Substitutions in a minibinder against CDP-paratose 2-epimerase

The target was CDP-paratose 2-epimerase from Armatimonadota, or possibly one domain of it.

Target sequence: MKEYRLERSTTVRRPLEEVFQFFSAAENLQAITPPELQFEILTPLPIQMAVGTVIDYRIRLCGIPFYWQTEIVAWEPNRMFIDVQKKGPYRKWEHTHRFYERGRITLVEDEVVYAVPGGPLAPVLHRLFVGARVQRIFDYREAQIKFLLEGSSTR

Starting minibinder, 90 residues: RELTPKEFVRALKKAFEEIVREELAKTNLDEEGRRRLTERLKREFIRAFKKLLKELEENTMEPLSPEEKRAARKKFRDLEKEFLKVMNEQ

Here is the predicted structure of the unmutated complex.
Amino acid sequence: MKEYRLERSTTVRRPLEEVFQFFSAAENLQAITPPELQFEILTPLPIQMAVGTVIDYRIRLCGIPFYWQTEIVAWEPNRMFIDVQKKGPYRKWEHTHRFYERGRITLVEDEVVYAVPGGPLAPVLHRLFVGARVQRIFDYREAQIKFLLEGSSTR
Amino acid sequence: RELTPKEFVRALKKAFEEIVREELAKTNLDEEGRRRLTERLKREFIRAFKKLLKELEENTMEPLSPEEKRAARKKFRDLEKEFLKVMNEQ
């Protein structure tokens, strides 16, 4: 099984606790997910974030609706957390979030280890579609995190 | 930008043609041998795609409502049909 790895690092000009709190509210995931995925949290809000928490979502990929279920498998306030796919469109999806304080700036690091379904088709699907999709997800996420947390101006 | 089903399956067919070209380049087959290898690769590619669609459908079935399950099944069937149409065009 071919595994792919995405590593991203971005800075947010906000205190660590504020940044971590943003990620600890599961509903904020919707605001930082590209709108073309039509991401919808199905689990009733509010969600208590802790090891063992399971969250259900619906997304659309190429016009096809998918159910996506993840579980929080590590939760260290103001330091890190890990969520893994239990059911969904990937063969594997493991997302490690890490947070570091550098003065008045928070460094946010994302590491995703994932695998694409399709057996012998998986490398083709990754090359043609999935790789770019995953990059787009994190490009959008990073832009939105800055927009929402760095005090995007109100008028 | 989200791809249409047609755009998706056309990209897969283009990838299939590249795979066939690469596999044939590794051989010194006559026309009959090249035709047989191409047909075998085509059957394998189609089989893999059908299996992929089945696995994806199984991964999306719960906790979808009956209406959502019906819609997803239709979309998978329509995508399979379009793929087979594109793969059989000559």

The target site included a largely hydrophobic helical stretch (L121, V124, L125, R127, L128, F129) and the loop before it (P117, G118, P120). It extended over strand residues R58, R60 and I64 through Y67, and the segment from K87 to R91. The binder met it with three helices and adjoining loops. All structures and changes in binding were computed, not measured. Each substitution was made on the best design so far, called the incumbent.

1. L52I changed a leucine in binder helix 2 that rested against target P117, G118 and L125. Predicted target engagement was reduced relative to the incumbent, so the starting design stayed. The isoleucine touched target G118, L121 and L125 but not P117, and binder L12 lost contact with target F129. Branching close to the backbone probably fitted this spot less well and shifted the surrounding packing.

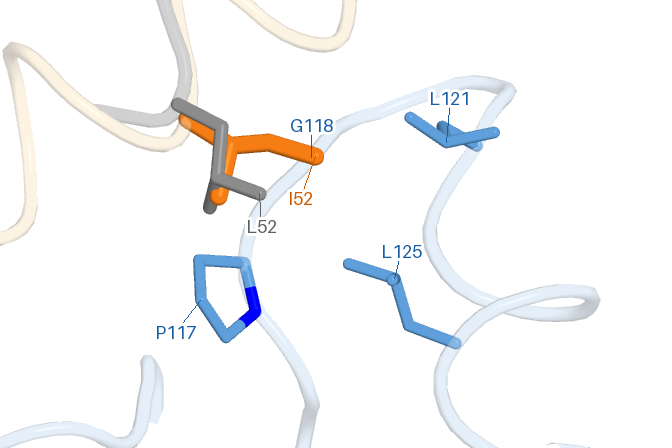
Binder L52I beside target P117, G118, L121 and L125, with the old side chain gray, the new one orange and target residues blue. Here and below, any dashes link polar atoms that lie close in one sampled model; some don't hold up in repeat predictions, and the text doesn't count them.

2. L52M replaced the same leucine, seated on target P117, G118 and L125, with an unbranched side chain. With methionine present, the binder's predicted hold stayed about the same, and leucine was retained. Methionine reached the same target residues, suggesting that a flexible nonpolar chain could fill the space much as leucine did.

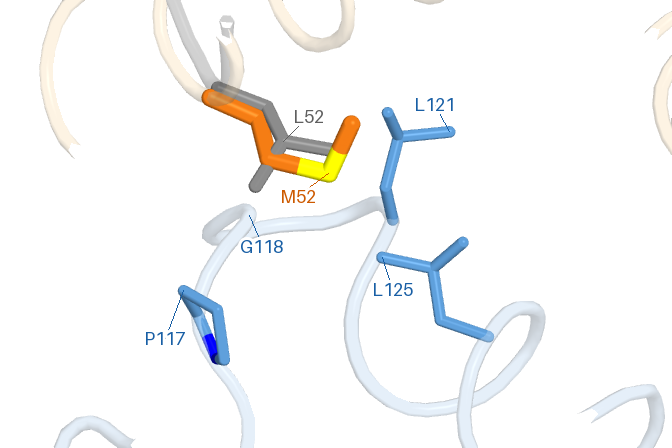
Binder L52M with target P117, G118, L121 and L125.

3. E62V removed the charge from a binder loop residue that only grazed target Y67 and K87. Carrying valine, the binder was predicted to bind like the incumbent, and the substitution was not kept. Valine just brushed target Y67. Binder N59 gained contact with target G88, including a hydrogen bond to its backbone, and binder T60 reached target P65. Binder E2 and K75 lost packing against target C62 and G63, respectively, perhaps offsetting those gains.

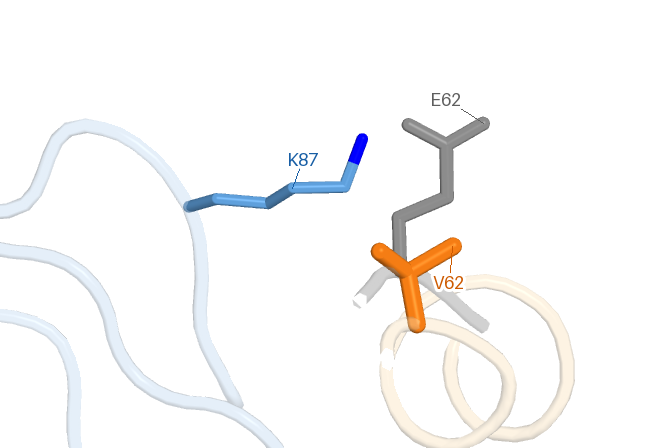
Binder E62V with target K87.

4. E62D shortened that glutamate at the fringe of target Y67 and K87 while preserving its charge. In silico, affinity was essentially unaltered, and the incumbent stood. The aspartate formed a salt bridge with target K87. Such a pair may yield little on a loop, where water competes for both charges.

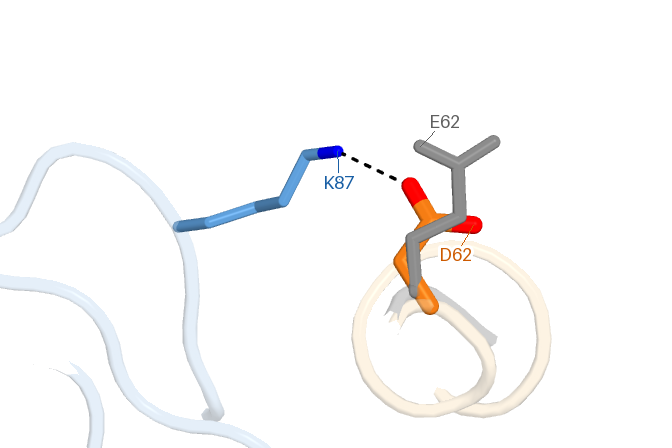
Binder E62D with target K87.

5. A15M enlarged an alanine in binder helix 1 that scarcely reached target V124, R127 and L128. The modelled effect was weaker engagement than the incumbent's, so alanine stayed. Methionine lay against all of those residues, so the contacts alone did not explain the loss. The longer chain may have crowded the facing helices.

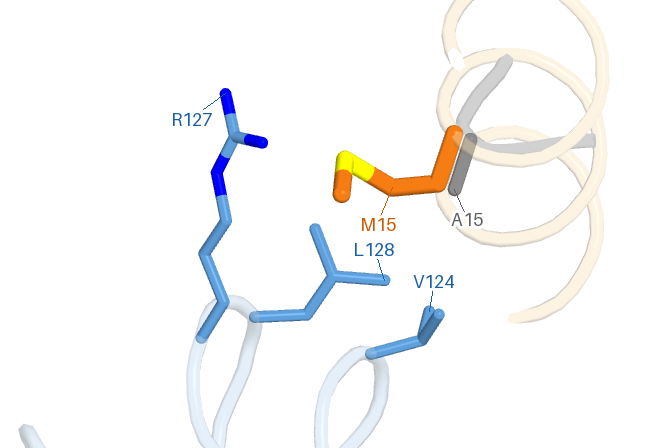
Binder A15M with target V124, R127 and L128.

6. L56K put a charge in binder helix 2, where leucine sat against target F66 and P89. With lysine there, the predicted hold loosened, and the design was dropped. Lysine still touched target F66 and hydrogen-bonded to the P89 backbone, while binder T60 gained contact with target P65. The hydrogen bond probably did not repay the cost of drawing a charged group out of water onto a nonpolar patch.

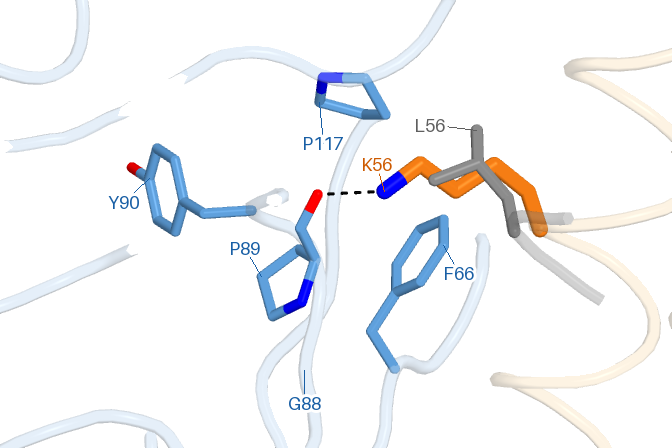
Binder L56K with target F66, G88, P89, Y90 and P117.

7. T60M lengthened a residue in binder helix 2 that leaned on target F66. The resulting binder was expected to bind about as well as the incumbent, which remained. Methionine kept that contact and extended to target G88 and P89. The wider coverage brought no clear benefit, possibly because ordering a flexible side chain has its own cost.

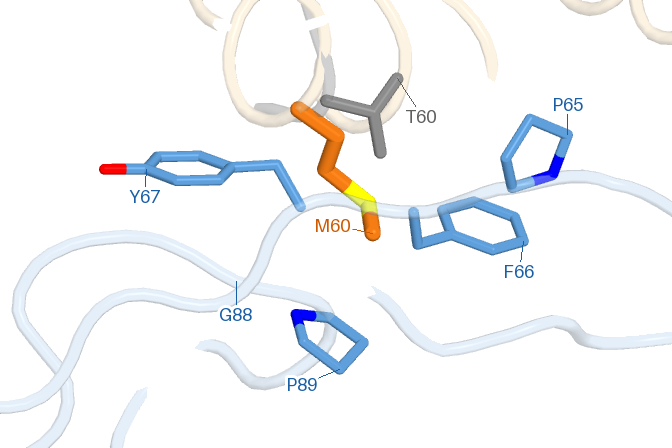
Binder T60M with target P65, F66, Y67, G88 and P89.

8. E18W placed a large aromatic ring in binder helix 1, where glutamate formed a salt bridge with target R127. Computed affinity hardly moved, and glutamate was retained. Tryptophan found no lasting target contact, which suggested that the lost salt bridge had contributed little.

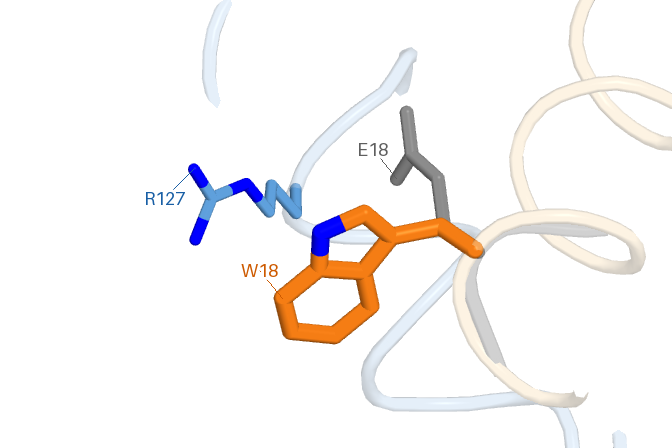
Binder E18W with target R127.

9. L52Q introduced a polar amide where the binder's leucine met target P117, G118 and L125. Predicted engagement fell far below that of the incumbent, which stayed. Glutamine touched target P117 and G118 and hydrogen-bonded to the G118 backbone, but no longer reached L125. Binder A48 also lost contact with target L121. Since the similarly sized methionine had been tolerated, polarity was the likely problem.

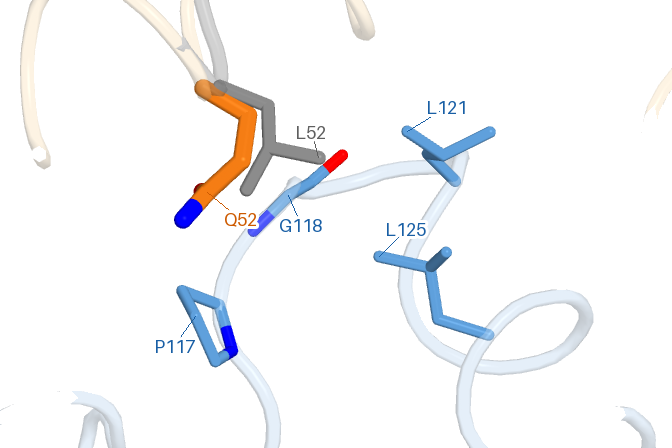
Binder L52Q with target P117, G118, L121 and L125.

10. L52E brought a negative charge to the same binder position, in place of leucine's nonpolar contact with target P117, G118 and L125. With glutamate present, the modelled hold loosened greatly, and the design was discarded. The binder could not be placed reliably on the target, so no new contacts could be assigned. The cost of burying a carboxylate against a hydrophobic surface was a plausible cause.

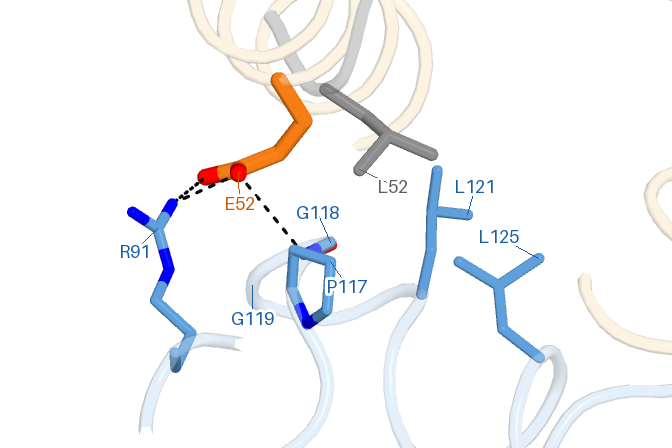
Binder L52E with target R91, P117, G118, G119, L121 and L125.

11. L79Q altered a leucine in binder helix 3 that made only glancing contact with target I64. Carrying glutamine, the binder was predicted to bind worse than the incumbent, so leucine stayed. Glutamine had no consistent target partner, and binder K75 lost its packing against target G63. These small changes did not fully explain the result; leucine may have helped position helix 3.

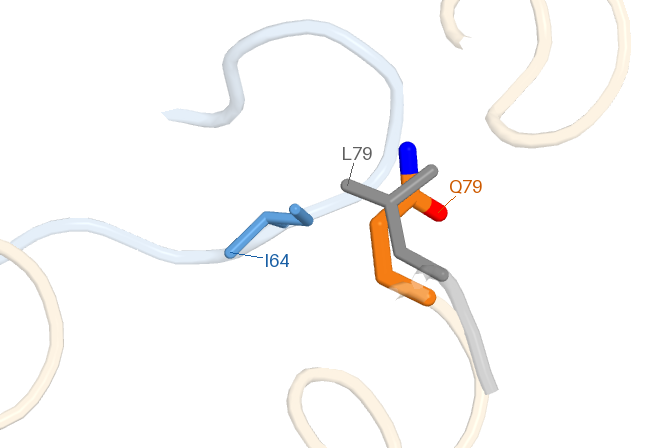
Binder L79Q with target I64.

12. A48D added a carboxylate to binder helix 2, where alanine touched target P120 and L121. In silico, affinity rose, and this design became the incumbent. Aspartate touched the same residues, so the contacts did not account for the gain. One possibility was that its charge suited the start of the target helix at L121, since exposed backbone amides at a helix's amino end favor acidic partners.

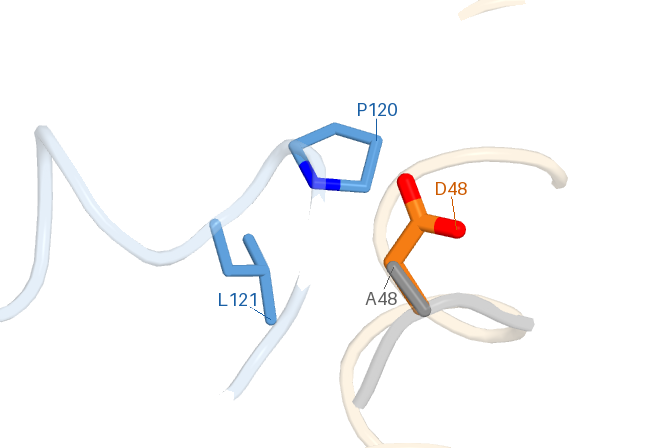
Binder A48D with target P120 and L121.

13. L12E, made with A48D in place, replaced a leucine in binder helix 1 that lay against target F129. Predicted engagement was sharply reduced relative to the incumbent, and the substitution was dropped. Glutamate still touched target F129, and binder E55 gained contact with target P117. The loss probably arose from putting a charge beside a hydrophobic ring, where a contact can persist without being favorable.

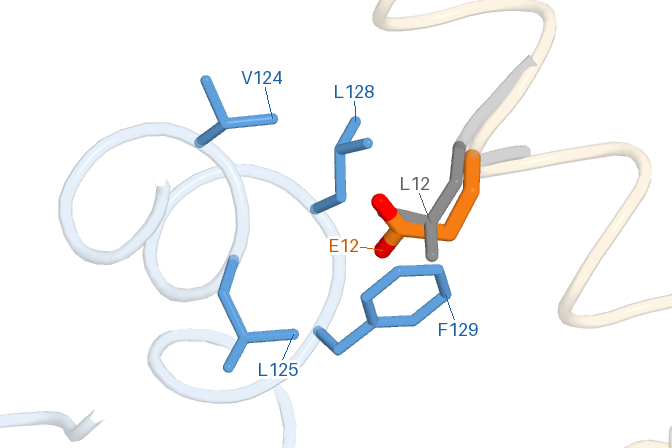
Binder L12E with target V124, L125, L128 and F129.

14. P63G exchanged a rigid binder loop proline, which rested on target Y67, for flexible glycine. With this substitution present, the predicted hold tightened, and the design became the incumbent, retaining A48D. Glycine itself only skimmed target L42 and Y67. Nearby, binder N59 formed a backbone-to-backbone hydrogen bond with target G88, binder T60 reached target P89, and binder L64 settled against target Y67. Freeing the backbone probably let these neighbors fit more closely.

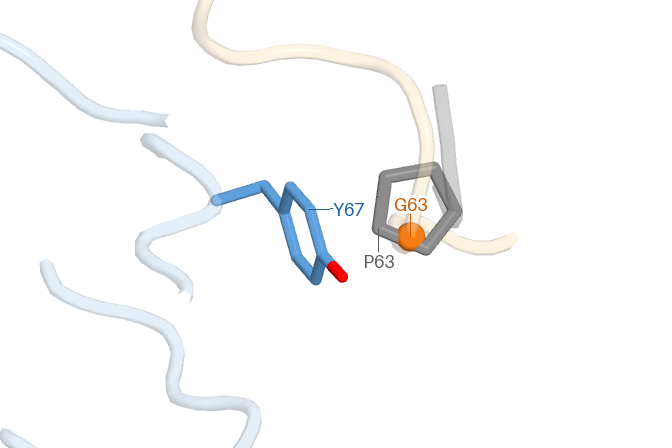
Binder P63G with target Y67.

15. E68D shortened a glutamate in binder helix 3 that, in the incumbent, lay along target R58 and formed salt bridges with R58 and R60. Carrying aspartate, the binder was expected to bind like the incumbent, which was kept. Aspartate preserved the salt bridges and touched target P65 instead of lying along R58. Either length apparently brought the charge within reach.

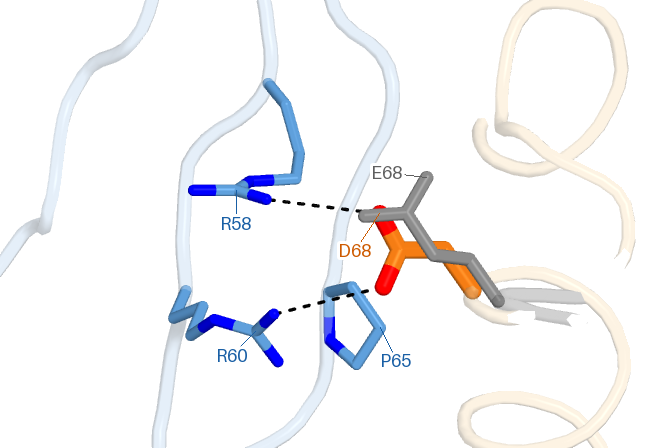
Binder E68D with target R58, R60 and P65.

16. R34E reversed the charge of a residue in binder helix 2 that had no stable contact with the target. Computed affinity was about the same, and the substitution was not carried forward. Glutamate likewise found no target partner, consistent with a position outside the interface.

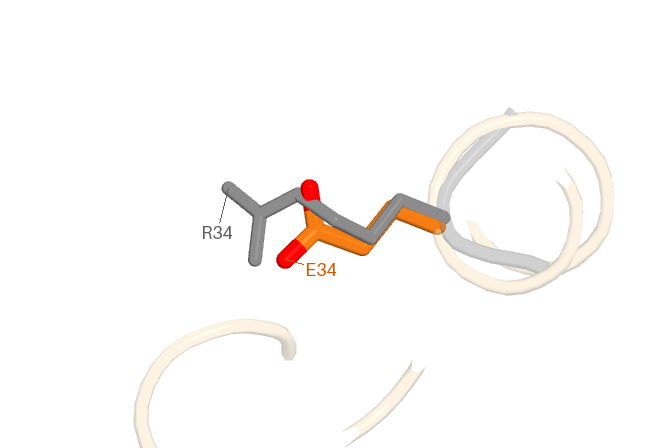
Binder R34E, with no target residue near enough to be drawn.

The best design overall carried A48D and P63G. It was predicted to bind far better than the starting design, and its interface was modelled with confidence.

Final sequence: RELTPKEFVRALKKAFEEIVREELAKTNLDEEGRRRLTERLKREFIRDFKKLLKELEENTMEGLSPEEKRAARKKFRDLEKEFLKVMNEQ

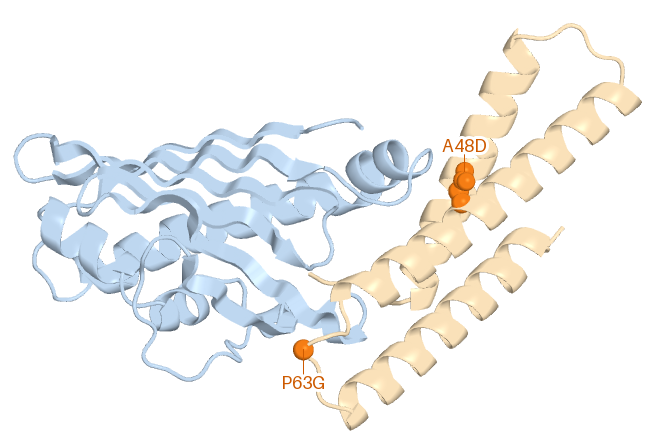
The whole final complex, with the target pale blue, the binder pale orange and the substitutions A48D and P63G marked as orange spheres.

For this target, the predictions favored a nonpolar interface core. Binder L3, F8, A11 and L12 gathered around target F129, while binder F45, F49 and L52 covered target L121, with L52 also reaching P117, G118 and L125. Binder L56 met target F66 and P89, and binder F76 met target I64 and F66. Of these binder positions, only 12, 52 and 56 were varied. Position 52 preferred leucine or methionine to isoleucine, and strongly to glutamine or glutamate, while 12 and 56 preferred leucine to the charged residues tried.

Around that core, the predictions favored a binder with a small alanine at 15, aspartate at 48, flexible glycine at 63 and nonpolar leucine at 79. Either acidic residue served at binder position 68, opposite target R58 and R60, and binder positions 18, 34, 60 and 62 tolerated the substitutions tried. The predictions argued against adding bulk at 15 and against trading core hydrophobic contact for polar or charged groups, even where a new hydrogen bond formed.